The surface this nanobody covers is a helical face and its neighbouring loops on an MJ0042 family finger-like domain-containing protein from Variovorax, possibly one domain of a longer chain. All structures and outcomes here come from computation, and none has been checked by experiment.

Target: MALEKMLEVLRERLDVEKARDSQKAVWQAFWNEAQKESGKPIPCPFCFVHTNQVNRIIPLPNEGKVARGRCEVCRNEYRWPDADA

Starting nanobody: QVQLQESGGGLVQAGGSLRLSCAASGSISDIPNTGWYRQAPGKEREFVAAIFRTGGTIYADSVKGRFTISRDNAKNTVYLQMNSLKPEDTAVYYCAVDGPRPPSAEYWGQGTQVTVSS

Computed backbone of the complex, before any changes:
């Protein structure tokens, strides 16, 4: 549930940033790997689209029932519902 | 401007191997991100593998463990080593480079046919 919401928010950001289909496919491969292996980065969509770099989203403490993450480089924040918080 | 030339495709029996090459032209000071994609008849083009300027790699699940992407910086060339080939790997394989910064043009090669017979 929470991971599904996170994925939705990050994919929407790729669309907002006008990612090409090839960029979305590569980004999705990183997401898929991160679900299988701990320590694999989930790339910041903004950096991925605009700099071609894989910059890790770092989790932040929740604000109530809202999960948060921040790109370690550009510092954009991403927020998604987390009912388990 | 970036020009890409794929080579190394061909006909191979299942279980065999092929090595594809993607040579980039020009005076590019940095090798951009390079990806391999494929399109089988009647299917959408799909992602295969990519290698980043930093050396990081990523693979589609369907090829992980069988395909290896690598780069020779001196030759400005990216390779796709394809082992344990299966008939479902049959496709036209394209390399593409993504520029260091949008909206830089995404450049595609003309493609190379890979045919894996059973």
């Amino acid at each position: 549930m929470a991971l599904e919401k996170m994925l939705e928010v990050l994919r929407e950001r790729l669309d907002v940033e006008k990612a090409r289909d090839s960029q979305k496919a590569v980004w999705q491969a990183f997401w898929n790997e991160a679900q299988k292996e701990s320590g694999k980065p989930i790339p910041c969509p903004f950096c991925f689209v605009h700099t071609n770099q894989v910059n890790r989203i770092i989790p932040l403490p929740n604000e109530g029932k809202v999960a948060r993450g921040r790109c370690e480089v550009c510092r954009n924040e991403y927020r998604w519902p987390d009912a388990d918080a | 401007q970036v020009q890409l030339q794929e080579s190394g495709g061909g006909l191979v029996q299942a279980g065999g191997s092929l090595r594809l090459s993607c040579a980039a032209s020009g005076s590019i000071s940095d090798i951009p991100n390079t990806g391999w994609y494929r399109q089988a008849p009647g299917k959408e083009r799909e992602f295969v593998a990519a290698i980043f300027r930093t050396g990081g790699t990523i693979y589609a699940d369907s090829v992980k463990g069988r395909f290896t992407i690598s780069r020779d910086n001196a030759k400005n060339t990216v390779y796709l080593q394809m082992n344990s080939l299966k008939p479902e790997d049959t496709a036209v394989y394209y390399c593409a480079v993504d520029g260091p910064r949008p909206p830089s043009a995404e450049y595609w090669g003309q493609g190379t046919q890979v045919t894996v017979s059973s």

Residues are numbered sequentially along each chain, not by an antibody scheme. The target's helical face has a nonpolar stretch at V26, A29 and F30, with F48 and V54 nearby. R20 and S22 lie toward one end, and E33 and K36 toward the other.

## Candidate 1: E106D

The E106D variant is predicted to bind the target worse than the starting design. In CDR3, E106 lies against target R20, forms a salt bridge with it and hydrogen-bonds to target S22. With aspartate, the binder has no reliable placement. The charge is unchanged, so the shorter side chain may lack the necessary reach. E106 stays.

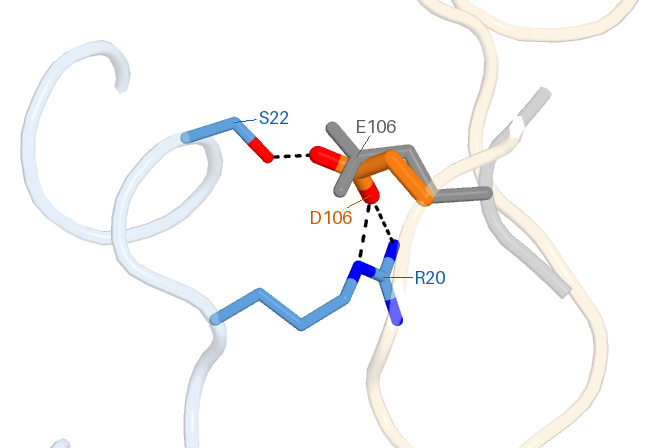
E106D beside target R20 and S22, with the old side chain in gray, the new one in orange and target residues in blue. Only one of the repeated predictions is pictured each time, with dashes for its possible hydrogen bonds; a bond that most other predictions lack is treated as absent in the text.

## Candidate 2: S104T

Relative to the starting design, S104T makes a poorer predicted binder. S104, in CDR3, only grazes target R20, yet adding a methyl group leaves the binding arrangement uncertain. So faint a contact does not explain the result. Serine stays.

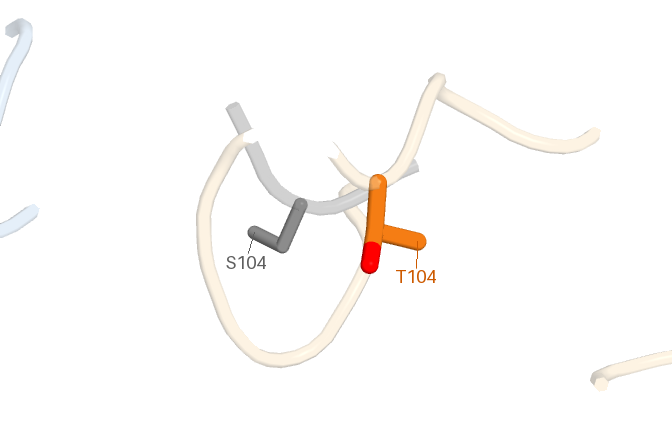
S104T, with no target residue near enough to be drawn.

## Candidate 3: I58F

For I58F, the prediction is looser binding than the starting design. I58, in CDR2, rests on the target helix at A29, F30 and E33. The phenylalanine variant finds no dependable position, perhaps because a rigid ring is too bulky for this spot. The mutation is dropped.

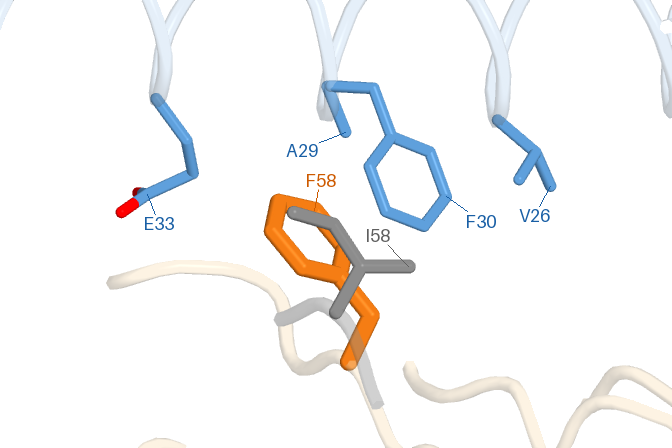
I58F with target V26, A29, F30 and E33.

## Candidate 4: F52E

The F52E variant is expected to bind worse than the starting design. F52, in CDR2, meets a hydrophobic patch formed by target V26, F30, F48 and V54. With glutamate, no trustworthy complex emerges. Burying a carboxylate among nonpolar groups costs it its hydration, a plausible reason to disfavor it. The mutation is not kept.

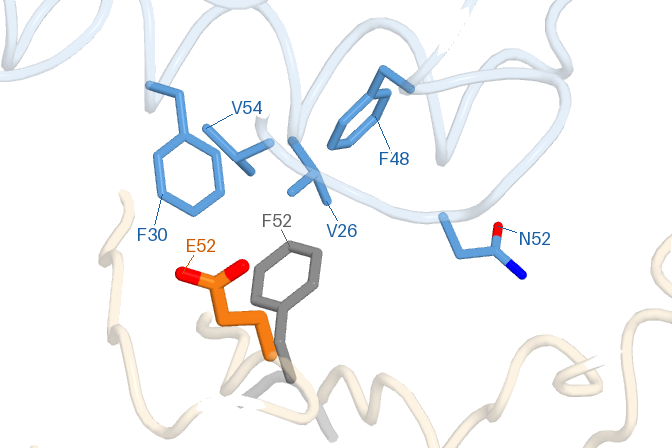
F52E with target V26, F30, F48, N52 and V54.

## Candidate 5: P102V

Compared with the starting design, P102V gives a weaker binder in the model. P102, in CDR3, leans on target H50, while the valine variant cannot be placed with confidence. Proline restricts the backbone, so it may help shape this part of the loop. It stays.

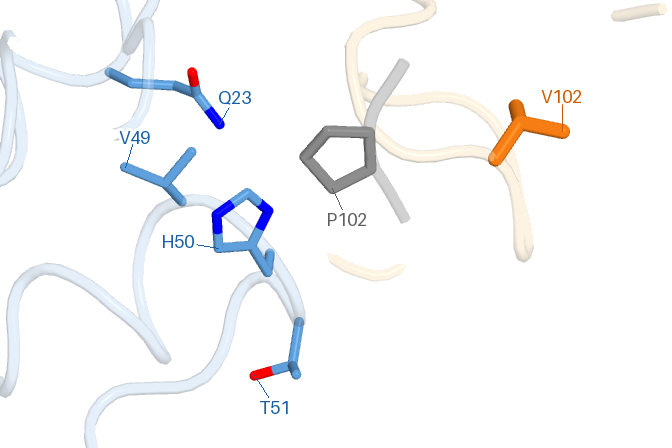
P102V, with the variant laid onto the earlier design's pose, near target Q23, V49, H50 and T51.

## Candidate 6: Y59W

For Y59W, binding is computed to be looser than in the starting design. Y59, in CDR2, just brushes target A29, and the larger tryptophan leaves the complex poorly defined. That marginal contact offers no clear explanation. Tyrosine stays.

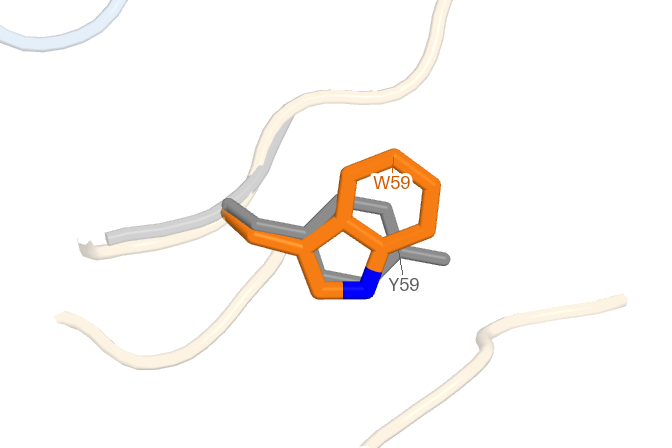
Y59W, with no target residue close enough to show.

## Candidate 7: I58L

The I58L variant is predicted to bind worse than the starting design. Isoleucine's contacts with target A29, F30 and E33 give way to an uncertain placement. Leucine is equally large and similarly hydrophobic, which points to shape. Like phenylalanine, it lacks the branch at the beta carbon, next to the backbone. The starting design remains the best so far.

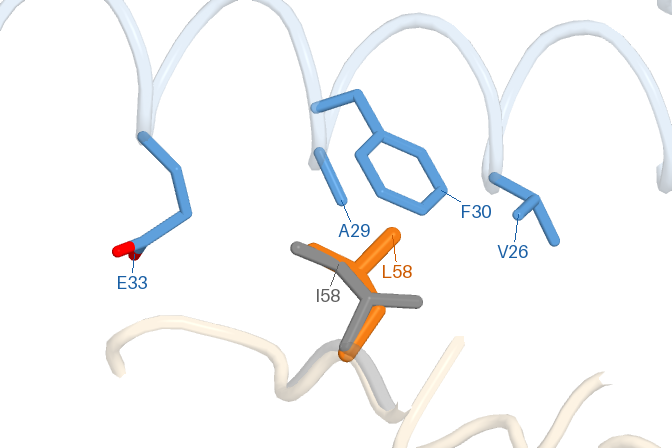
I58L, with the variant superposed on the earlier design's pose, beside target V26, A29, F30 and E33.

## Candidate 8: F52L

Relative to the starting design, F52L makes a far better predicted binder. Leucine keeps the ring's contacts with target F30 and V54 but gives up V26 and F48, and binder F47 also loses touch with target V26.

CDR3, meanwhile, gains contacts. D98 hydrogen-bonds to target S22, the G99 backbone hydrogen-bonds to target R20, and P100 settles against target T51. A smaller side chain that is still hydrophobic may let the whole binder seat more comfortably. F52L is carried forward.

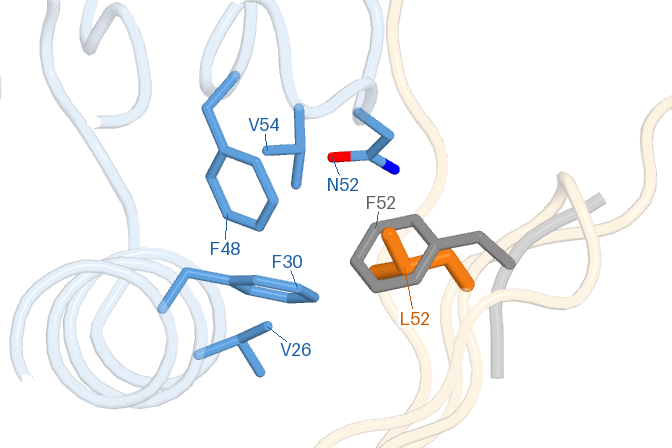
F52L among target V26, F30, F48, N52 and V54.

## Candidate 9: L52V

For L52V, predicted binding is far looser than in the best design so far. Valine still touches target F30 but no longer reaches V54. Binder N33 loses its hydrogen bond to the backbone of target N52, and binder G99 loses its bond to target R20. Valine appears too short to span the patch, so leucine stays.

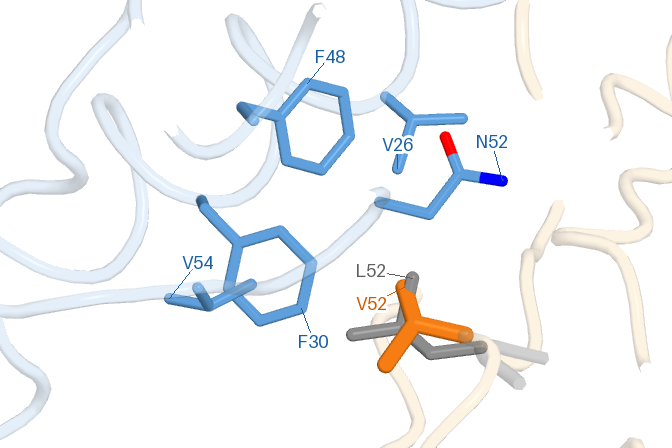
L52V with target V26, F30, F48, N52 and V54.

## Candidate 10: L52A

The L52A variant is modelled to bind far worse than the best design so far. Where leucine bridges target F30 and V54, alanine offers only a methyl group, and the binder has no convincing placement. Taken together, the variants here suggest a size window, with phenylalanine too large and valine and alanine too small. L52 is retained.

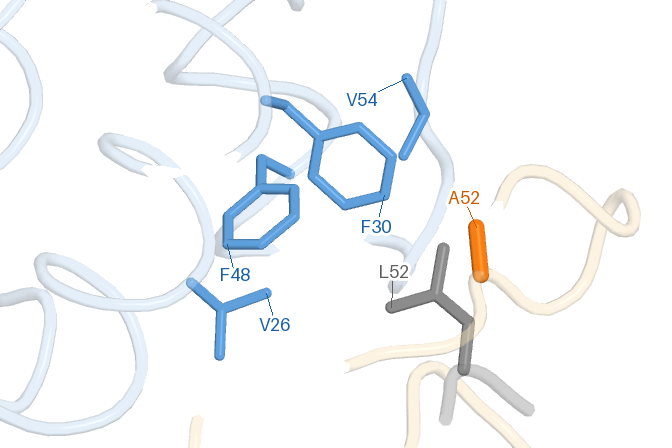
L52A facing target V26, F30, F48 and V54.

## Candidate 11: D98L

Relative to the best design so far, D98L makes a far poorer predicted binder. D98, in CDR3, lies against target R20 and Q23, forms a salt bridge with R20, hydrogen-bonds to S22 and makes a backbone hydrogen bond with target N52. With leucine, the arrangement becomes unreliable. Its side chain can make neither a salt bridge nor a hydrogen bond, which probably matters in such polar surroundings. D98 stays.

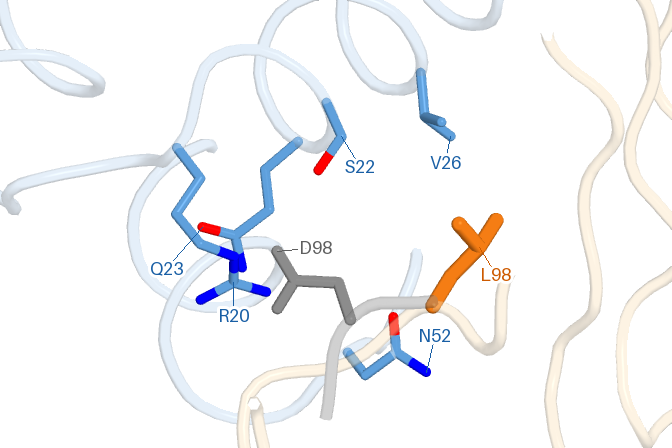
D98L with target R20, S22, Q23, V26 and N52.

## Candidate 12: P100Y

For P100Y, the prediction is tighter binding than the best design so far. P100, in CDR3, sits against target T51 and N52, whereas tyrosine makes no consistent contact with the target. The hydrogen bond from the binder's G99 backbone to target R20 also disappears. The contacts do not explain the gain, though removing proline might relax the loop. P100Y is carried forward with F52L.

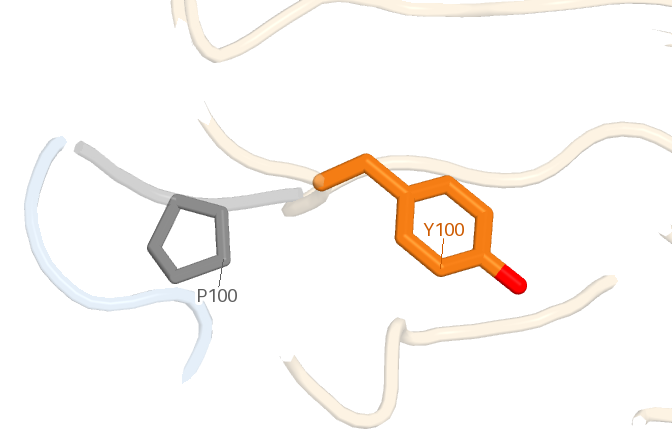
P100Y, with the old binder laid onto the new pose and no target residue near enough to be drawn.

## Candidate 13: Y100Q

The Y100Q variant is expected to bind about as well as the best design so far. Unlike tyrosine, glutamine lightly touches target T51 and N52, and the binder's G99 backbone gains a hydrogen bond to target N52. Similar results from such different side chains suggest that losing proline matters more than gaining a ring. Y100 stays.

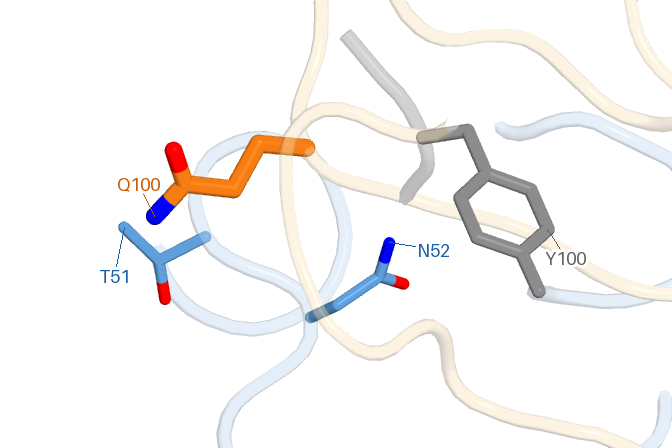
Y100Q near target T51 and N52, with the old binder laid onto the new pose.

## Candidate 14: G56R

Compared with the best design so far, G56R makes a roughly equivalent predicted binder. G56, in CDR2, has no lasting target contact. Arginine lies along target F30 and forms a salt bridge with target E33, and the binder's G99 backbone regains its bond to target R20.

In the framework, D61 is no longer close to the like charge of target E33, but K64 loses its salt bridge to that residue. E33 effectively swaps partners, which may be why the changes cancel. Glycine stays.

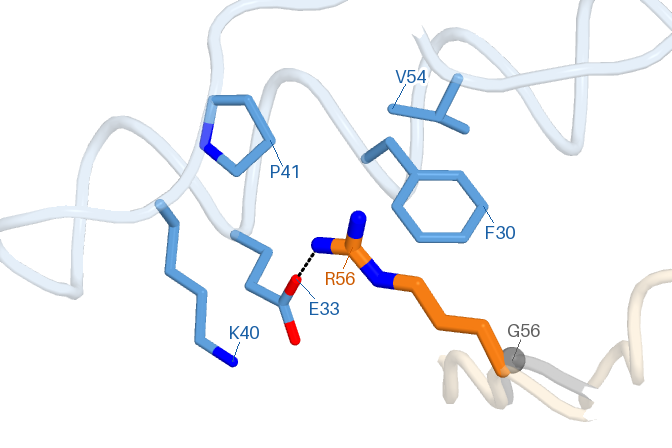
G56R with target F30, E33, K40, P41 and V54.

## Candidate 15: N33L

For N33L, computed binding is on par with the best design so far. N33, in CDR1, touches target N52 and hydrogen-bonds to its side chain and backbone. Leucine trades those bonds for packing against target Q23, V26 and N52.

Binder P32 now meets target N52, binder W108 meets target S22, and binder E106 is no longer close to the like charge of target D21. These changes seem to offset the lost bonds without surpassing them. N33 stays.

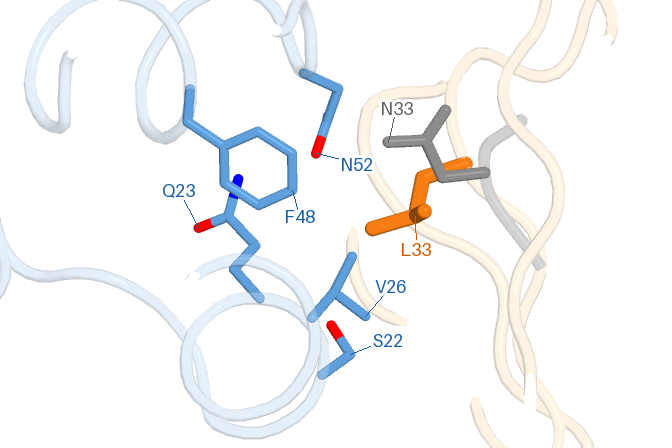
N33L with target S22, Q23, V26, F48 and N52.

## Candidate 16: I58V

The I58V variant is predicted to bind better than the best design so far. Valine touches the same target residues as isoleucine: A29, F30 and E33. Binder L52 firms up its contact with target V54. Binder D61 comes to rest against target K36 and is clear of E33, while binder K64 adds a salt bridge to target E37. Binder Y37 loses contact with target S22.

Valine keeps the beta branch that leucine and phenylalanine lack, and its smaller size may let the framework settle against the helix. I58V is carried forward.

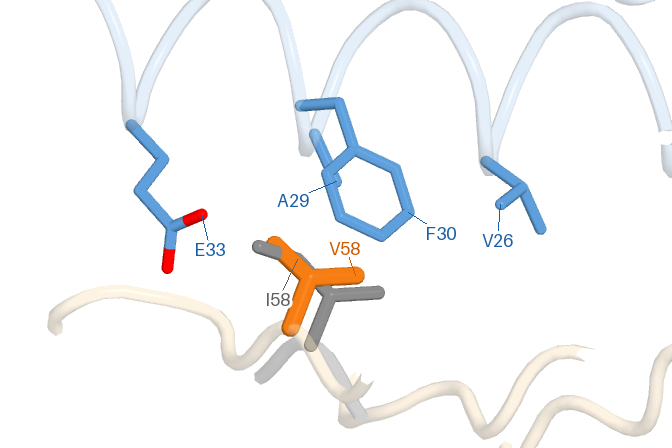
I58V against target V26, A29, F30 and E33.

## The resulting design

The best design overall combines F52L, P100Y and I58V. It is predicted to bind far better than the starting nanobody, with a confidently modelled interface.

Final sequence: QVQLQESGGGLVQAGGSLRLSCAASGSISDIPNTGWYRQAPGKEREFVAAILRTGGTVYADSVKGRFTISRDNAKNTVYLQMNSLKPEDTAVYYCAVDGYRPPSAEYWGQGTQVTVSS

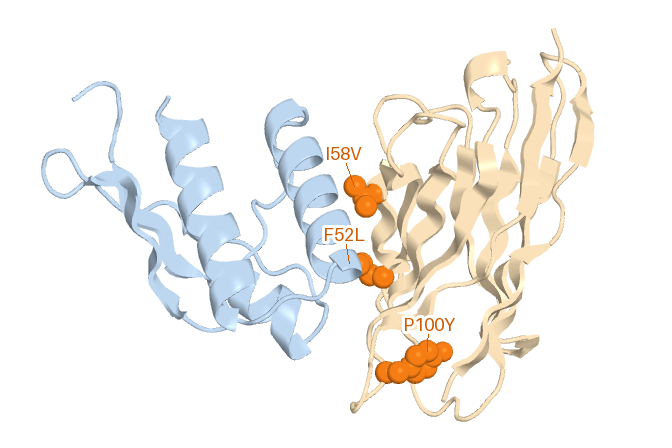
The whole final complex, with the target in pale blue, the binder in pale orange and side chains that differ from the start as orange spheres.

## What this target asks of a binder

The predictions favor moderately sized hydrophobic side chains over the nonpolar stretch. Binder position 52 does best with leucine, spanning target F30 and V54. Phenylalanine is less suitable, and valine, alanine and glutamate are to be avoided. Position 58 favors a small beta-branched residue against target A29, F30 and E33, with valine ahead of isoleucine, and leucine and phenylalanine disfavored. Binder Y37, F47 and A50 cover target A25, V26 and A29, though they were not varied.

Around target R20 and S22, the predictions favor keeping the binder's acidic D98 and E106, without making the first hydrophobic or shortening the second. At the other end, binder D61 pairs with target K36, and binder K64 with target E33 and E37, although these binder positions were not varied either.

Binder position 100 favors tyrosine or glutamine over proline, while Y59, P102 and S104 each fare better than the replacement tried. Leucine at 33 and arginine at 56 are tolerated, but their new contacts displace existing ones and bring no clear predicted gain.